# Designing an antibody Fv against DnaK

The target is the molecular chaperone DnaK from Roseobacteraceae: MGSIRNMNDTRRESYRTLIETRLADLAQEDALGQDAQAVVTLDQQAVGRLSRMDALQAQAMAKAQQSRRTQLSSLLHAALRRLDSNEFGYCDDCGEEIGEKRLMLNPTVTRCISCASG

The starting Fv, numbered sequentially along its heavy and light chains: VH: QVQLVQSGAEVKKPGASVKVSCKASGYTFTYRIIHWVRQAPGQGLEWMGYIYLSDGDKKYNEKFKGKATMTSDTSASTAYMELSSLRSDDTAVYYCARINYKRRGALAYWGQGTTVTVSS VL: DIVMTQSPSTLSASVGDRVTITCKASQSILNFVAWYQQKPGKAPKLLISDASSLASGVPSRFSGSGSGTEFTLTISSLQPDDFATYFCQQDYKTPWTFGQGTKLEIK

Predicted complex (target, then binder):
């Protein structure tokens, strides 16, 4: 039984917990973002002197943030797939293990710091 | 040029065992996971499990636990699949395959297959 | 285990036809689907990964789409080399599972 790689069942479970927490945080942010979009719409309808351009700008920013959250959610799900098939934590370019500090900061990365900086 | 070269066809009697090999070459890095997939005559594809060549870390599809034993020889860059207590329904082509290291998940590279025929 | 169900099981078509093969997953698998082509006596060949990403060297007449539970492989203008058996596969969760196959035959 080969178990001397840095990646083991305990480390994989730690990363799974990290990723699942990030996904839960994004789901909560989605709910708050939808509330903010609804409030902006109501402000446009309820306040006759409210600048329409300010309200439209706020709505556009909320939609841009929603798009960013959707992309991050996709990357986090791809990271969960990599954990399930024991593919997580290896650089796409050179095949070496990605450093633990880097993965703990951003578990969605697929390139080690050397390959990412080149 | 990634290559997976498998051992030759085998004809066995019921109750025997067989060991299929899969030699990997063309790798320039340490990420060396080999998947095994079987295909019975006229049938679809069944994923059997994976093994890391570097340290023998592995996972079996539950369906094949007790039938299949996966091992590796790190110095030879070779994965092995041993099938025990062979029955006629173990007759199949056994493939080794691996992912594209940039497009994880999908099996981009396949060995030529090893036909195992179990007949009395 | 996630069950992948392909339709149709057999498809008869002529050179130049547009053909579509459908694969349904028993649960949401996001976009984690691959498509393979297999000719008799040969290993499967990867065509599509992640539902829609064309593998290197695969002709552009092949395309994939879908997300969630329903996925399609489309060949826009069928060529003689395309008569083969096609399999979908989910790689979302182990055990990885394949559809039962679609045999594409000349009409």
């Amino acid at each position: 039984m080969g178990s001397i790689r840095n990646m083991n069942d305990t480390r994989r479970e730690s990363y799974r917990t990290l990723i699942e927490t990030r996904l839960a945080d994004l789901a909560q942010e989605d709910a708050l973002g939808q509330d903010a979009q609804a409030v902006v719409t109501l402000d446009q309808q309820a306040v006759g002197r409210l600048s329409r351009m300010d309200a439209l700008q706020a709505q556009a920013m909320a939609k841009a943030q929603q798009s960013r959250r959707t992309q991050l959610s996709s990357l986090l799900h791809a990271a969960l797939r990599r954990l399930d098939s024991n593919e997580f934590g290896y650089c796409d370019d050179c095949g070496e293990e990605i450093g633990e500090k880097r993965l703990m900061l951003n578990p969605t990365v697929t390139r080690c710091i050397s390959c990412a900086s080149g | 040029q990634v290559q997976l070269v498998q051992s030759g066809a085998e004809v066995k009697k019921p109750g025997a065992s067989v060991k299929v090999s899969c030699k990997a070459s063309g790798y320039t890095f340490t990420y060396r996971i080999i998947h095994w997939v079987r295909q019975a005559p006229g049938q679809g594809l069944e994923w059997m499990g994976y093994i890391y060549l570097s340290d023998g870390d592995k996972k079996y599809n539950e369906k094949f636990k007790g039938k299949a034993t996966m091992t590796s020889d790190t110095s030879a860059s070779t994965a092995y699949m041993e099938l025990s207590s062979l029955r006629s329904d173990d007759t199949a082509v056994y493939y080794c395959a691996r992912i594209n290291y940039k497009r994880r998940g999908a099996l981009a590279y396949w060995g030529q297959g090893t036909t195992v025929t179990v007949s009395s | 285990d996630i069950v992948m169900t392909q339709s149709p099981s057999t498809l008869s078509a002529s050179v130049g036809d547009r053909v579509t093969i459908t694969c349904k997953a028993s649960q949401s698998i996001l976009n984690f689907v691959a498509w393979y082509q297999q000719k008799p006596g040969k290993a499967p060949k990867l065509l599509i990964s992640d539902a829609s990403s064309l593998a290197s060297g695969v002709p552009s007449r092949f395309s994939g789409s879908g997300s969630g539970t329903e996925f399609t492989l489309t060949i826009s203008s069928l060529q003689p080399d395309d008569f083969a058996t096609y399999f979908c596969q989910q790689d979302y969760k182990t055990p990885w599972t394949f559809g039962q196959g679609t045999k594409l035959e000349i009409k």

All structures and binding outcomes here are computed predictions, and none has been measured.

## Step 1: Heavy K102H and R104K

With heavy K102H and R104K, the binder is predicted to fall far short of the starting design. Heavy K102 originally forms a salt bridge with target D93, while heavy R104 pairs with target D92 and hydrogen-bonds to the backbone of E87 and Y90. Histidine is mostly neutral, and lysine lacks arginine's broad hydrogen-bonding head, so either could be responsible. The variant cannot be placed reliably, and the starting design remains the current lead.

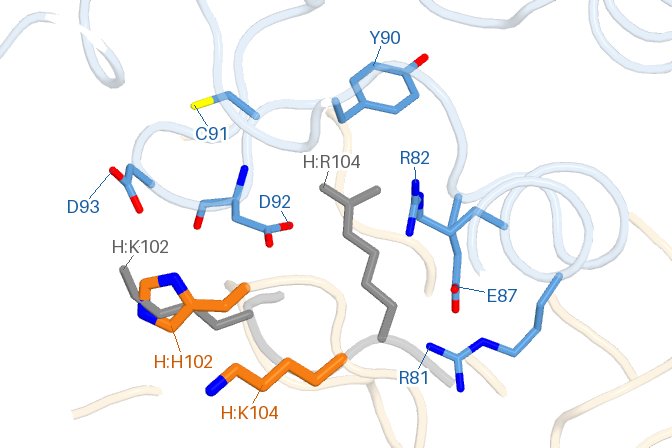
Heavy K102H and R104K, with old side chains in gray, new ones in orange, and target residues including E87, D92 and D93 in blue. In every panel, a dashed line is a polar contact in that particular model; the description keeps to bonds found in a majority of the models.

## Step 2: Light D91H and W96K

Should light D91H and W96K be made, recognition of the target is expected to deteriorate sharply. Light D91 makes a salt bridge with target R81, and light W96 rests against target S85. The new contacts are uncertain, but removing an acid and adding a positive charge near an arginine plausibly hurts. Neither replacement is kept.

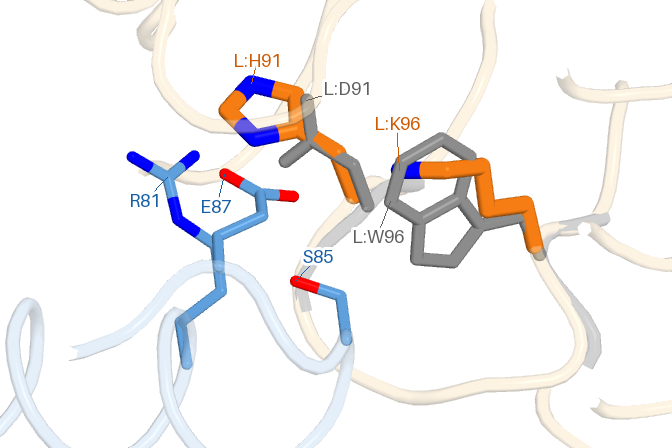
Light D91H and W96K, overlaid on the lead's pose beside target R81, S85 and E87.

## Step 3: Light F32I

Light F32I probably leaves the binder holding the target much less tightly, according to the prediction. The phenylalanine lies against H77, A78 and R81 on a target helix. Isoleucine is also hydrophobic, yet gives no dependable pose, suggesting that the ring's size or flatness matters. The phenylalanine stays.

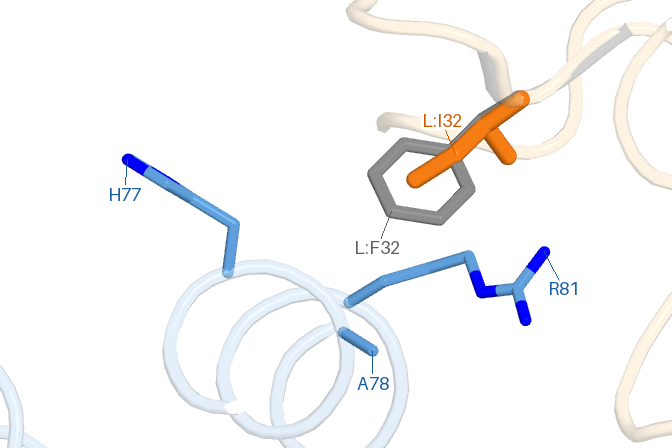
Light F32I, overlaid on the lead's pose beside target H77, A78 and R81.

## Step 4: Light D91Y

The replacement is light D91Y, and predicted affinity worsens greatly. This time the aspartate that pairs with target R81 changes alone. Tyrosine's position is unresolved, but it is neutral and much larger, so lost charge and crowding are both possible causes. The current lead stands.

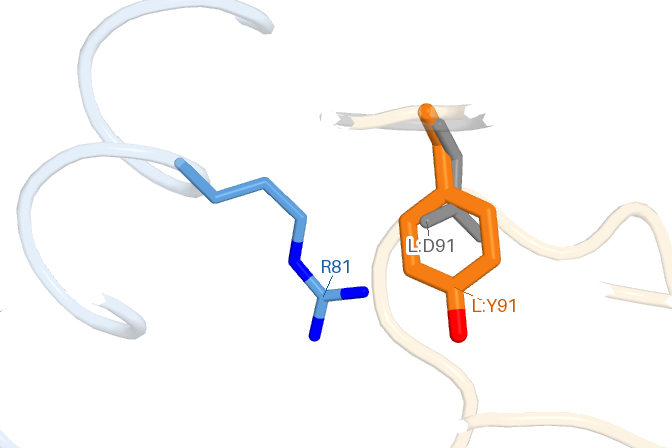
Light D91Y, superimposed on the lead's pose near target R81.

## Step 5: Light D50A and T94Y

The variant with light D50A and T94Y shows much poorer modelled binding and is dropped. Light D50 is another salt-bridge partner of target R81, while light T94 hydrogen-bonds to target D84 through backbone and side chain. Alanine removes the charge, and tyrosine may not fit where threonine does. With no trustworthy structure for the pair, the cause stays open.

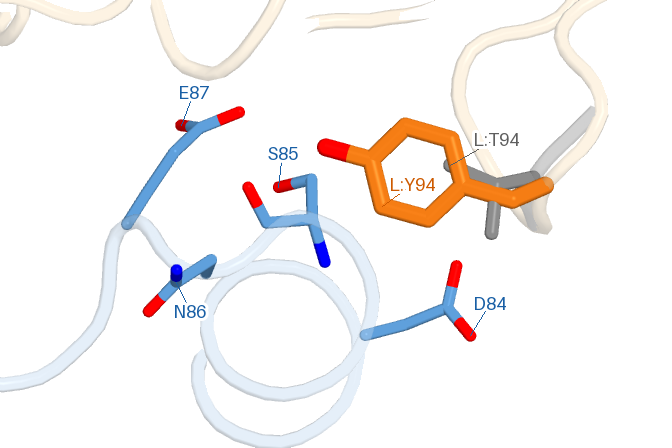
Light T94Y, overlaid on the lead's pose beside target D84, S85, N86 and E87.

## Step 6: Heavy Y101F and R104N

Carrying heavy Y101F and R104N, the binder is computed to underperform the current lead by a wide margin. Heavy Y101 sits against target D92, the same acid that heavy R104 pairs with. Phenylalanine loses a hydroxyl, while asparagine loses both reach and charge. Either might loosen this loop's hold, though no clear pose emerges to show it. Both are discarded.

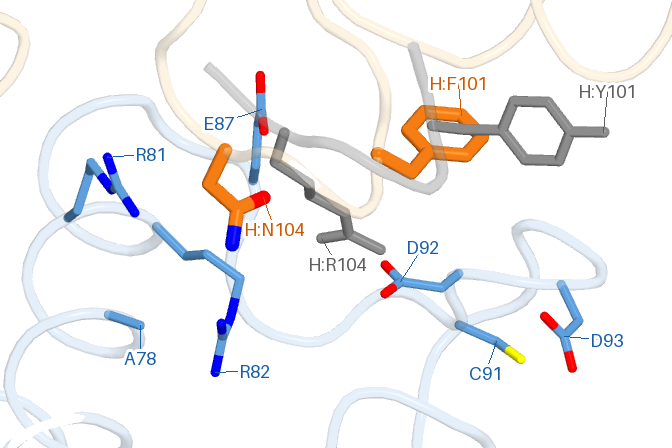
Heavy Y101F and R104N near target R82, E87, D92 and D93.

## Step 7: Heavy D57E and light Y92H

If heavy D57E and light Y92H are made, predicted recognition deteriorates severely. Heavy D57 forms a salt bridge with target R5 and a hydrogen bond with target N86, whereas light Y92 only grazes target R81 and D84. Glutamate keeps the charge and the variant's placement is uncertain, so the contacts do not readily explain so large a loss. The lead is unchanged.

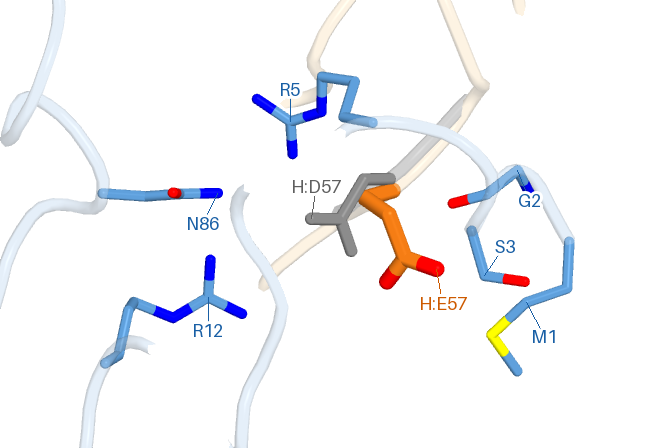
Heavy D57E, superimposed on the lead's pose near target R5, R12 and N86.

## Step 8: Heavy Y101F and R104D

Heavy Y101F with R104D is expected to leave the binder far less tightly bound. Aspartate puts a negative charge where arginine meets target E87 and D92, making repulsion a reasonable guess. However, the new contacts are unknown, and heavy Y101 also loses its hydroxyl beside target D92. Neither replacement goes forward.

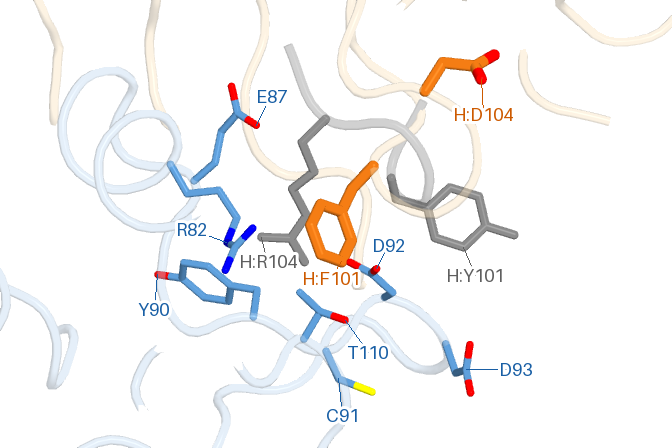
Heavy Y101F and R104D, overlaid on the lead's pose near target R82, E87 and D92.

## Step 9: Light L30K and K93F

Next come light L30K and K93F, and computed affinity drops steeply. Light L30 leans on target H77, and light K93 just brushes target D84. The pair gives up a hydrophobic side chain at one site and a positive charge near an acid at the other, and either may matter. It finds no convincing pose and is set aside.

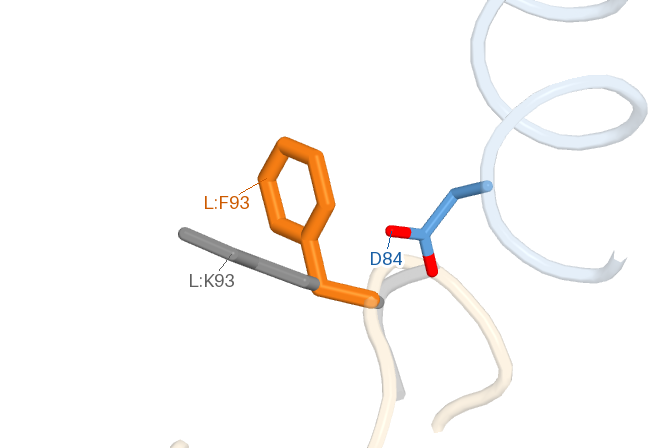
Light K93F, superimposed on the lead's pose beside target D84.

## Step 10: Heavy Y31R and R104D

The variant with heavy Y31R and R104D shows far poorer predicted binding. Heavy Y31 gives up the ring that meets target Y90, and heavy position 104 again turns negative where it faced target D92. The resulting geometry is uncertain, and the lead stays. Every variant lacking heavy R104 has fared badly, but each carries another replacement, so arginine's importance is an inference.

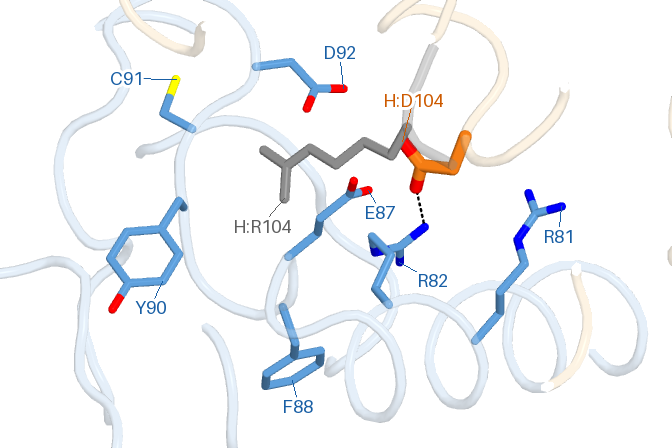
Heavy R104D near target R82, E87, Y90 and D92.

## Step 11: Light D91W

With light D91W, the binder is predicted to trail the current lead badly and is rejected. Tryptophan cannot keep the salt bridge to target R81, and no reliable complex results. Like histidine and tyrosine, it substitutes a ring for a small acid, so charge and size remain entangled as explanations.

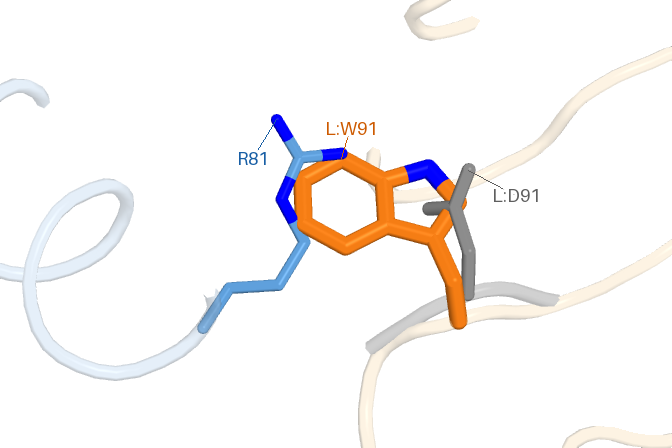
Light D91W, overlaid on the lead's pose beside target R81.

## Step 12: Heavy Y31F and light F32H

Should heavy Y31F and light F32H be made, modelled recognition declines sharply. Heavy Y31, against target Y90, loses its hydroxyl, and light F32 becomes a smaller, more polar ring. Poorer packing against target H77, A78 and R81 would agree with step 3, but the pose is unresolved and the heavy replacement could contribute. Both are left behind.

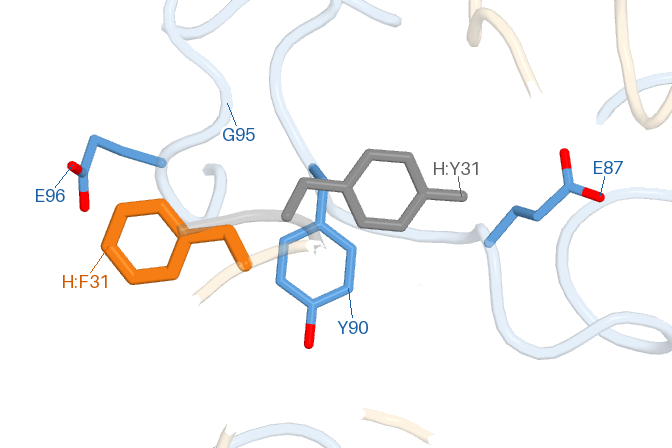
Heavy Y31F, superimposed on the lead's pose near target Y90, G95 and E96.

## Step 13: Heavy R103P and light K93R

Heavy R103P and light K93R are predicted to leave the binder gripping the target much more tightly. Where lysine only brushed target D84, light R93 now packs against it. Heavy position 103 makes no lasting target contact before or after, though proline may stiffen its loop.

Elsewhere, heavy R32 gains hydrogen bonds to the backbone of target C91 and D92, heavy I33 takes over from heavy I99 against target E87, and heavy F29 leaves target C94 and G95. Neither replacement can be credited alone, and both enter the new lead.

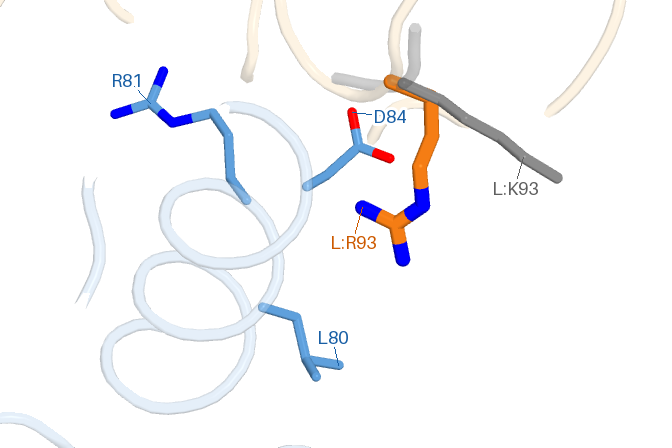
Light K93R beside target L80, R81 and D84.

## Step 14: Heavy Y52R

The replacement is heavy Y52R, and predicted affinity improves. In the current lead, the tyrosine only skims target N86 and Y90. Arginine hydrogen-bonds to the backbone and side chain of target N86 and lies against Y90, so its reach and hydrogen-bond donors probably suit this spot. Heavy I99 regains contact with target E87, while heavy K102 loses a hydrogen bond to the backbone of target D93. The replacement is kept.

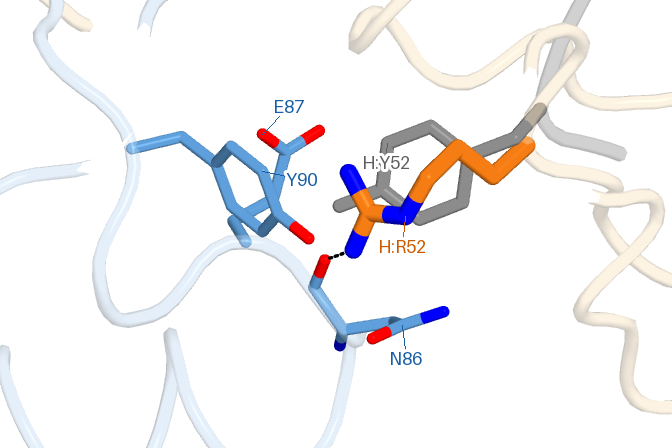
Heavy Y52R beside target N86, E87 and Y90.

## What this target wants from a binder

The best design combines heavy Y52R, heavy R103P and light K93R: VH: QVQLVQSGAEVKKPGASVKVSCKASGYTFTYRIIHWVRQAPGQGLEWMGYIRLSDGDKKYNEKFKGKATMTSDTSASTAYMELSSLRSDDTAVYYCARINYKPRGALAYWGQGTTVTVSS VL: DIVMTQSPSTLSASVGDRVTITCKASQSILNFVAWYQQKPGKAPKLLISDASSLASGVPSRFSGSGSGTEFTLTISSLQPDDFATYFCQQDYRTPWTFGQGTKLEIK

Its interface is confidently modelled, and it is predicted to bind far better than the start.

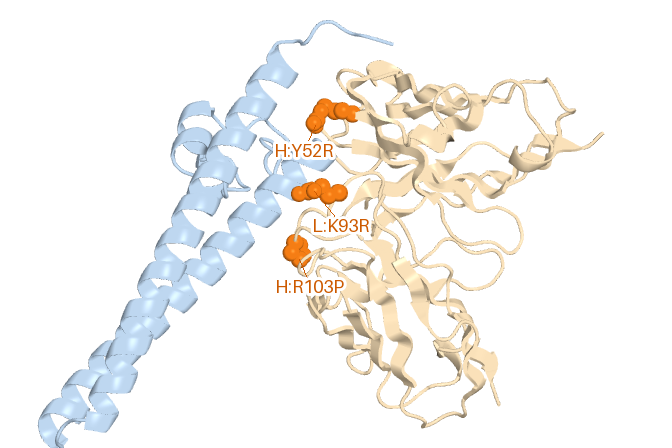
The final complex, with the target pale blue, the binder pale orange and side chains that differ from the start as orange spheres.

On the light chain, the predictions favor the acids D50 and D91 around target R81, with F32 and L30 covering the neighboring helix surface. Target D84 is met by the small, polar light T94 and by arginine at light 93.

On the heavy chain, they favor basic side chains along the target's acidic loop: R104 pairing with target E87 and D92, R32 reaching the target backbone, and K102 beside target D93. Target N86 takes hydrogen bonds from heavy R52 and D57, the latter now also pairing with target R12. Heavy Y31, I33, Y50, I99 and Y101 supply packing, and proline is accommodated at heavy 103.

The predictions most directly argue against bulky rings at light 91 and isoleucine at light 32. Replacing heavy R104, even with lysine, also looks best avoided, though that evidence comes only from paired replacements.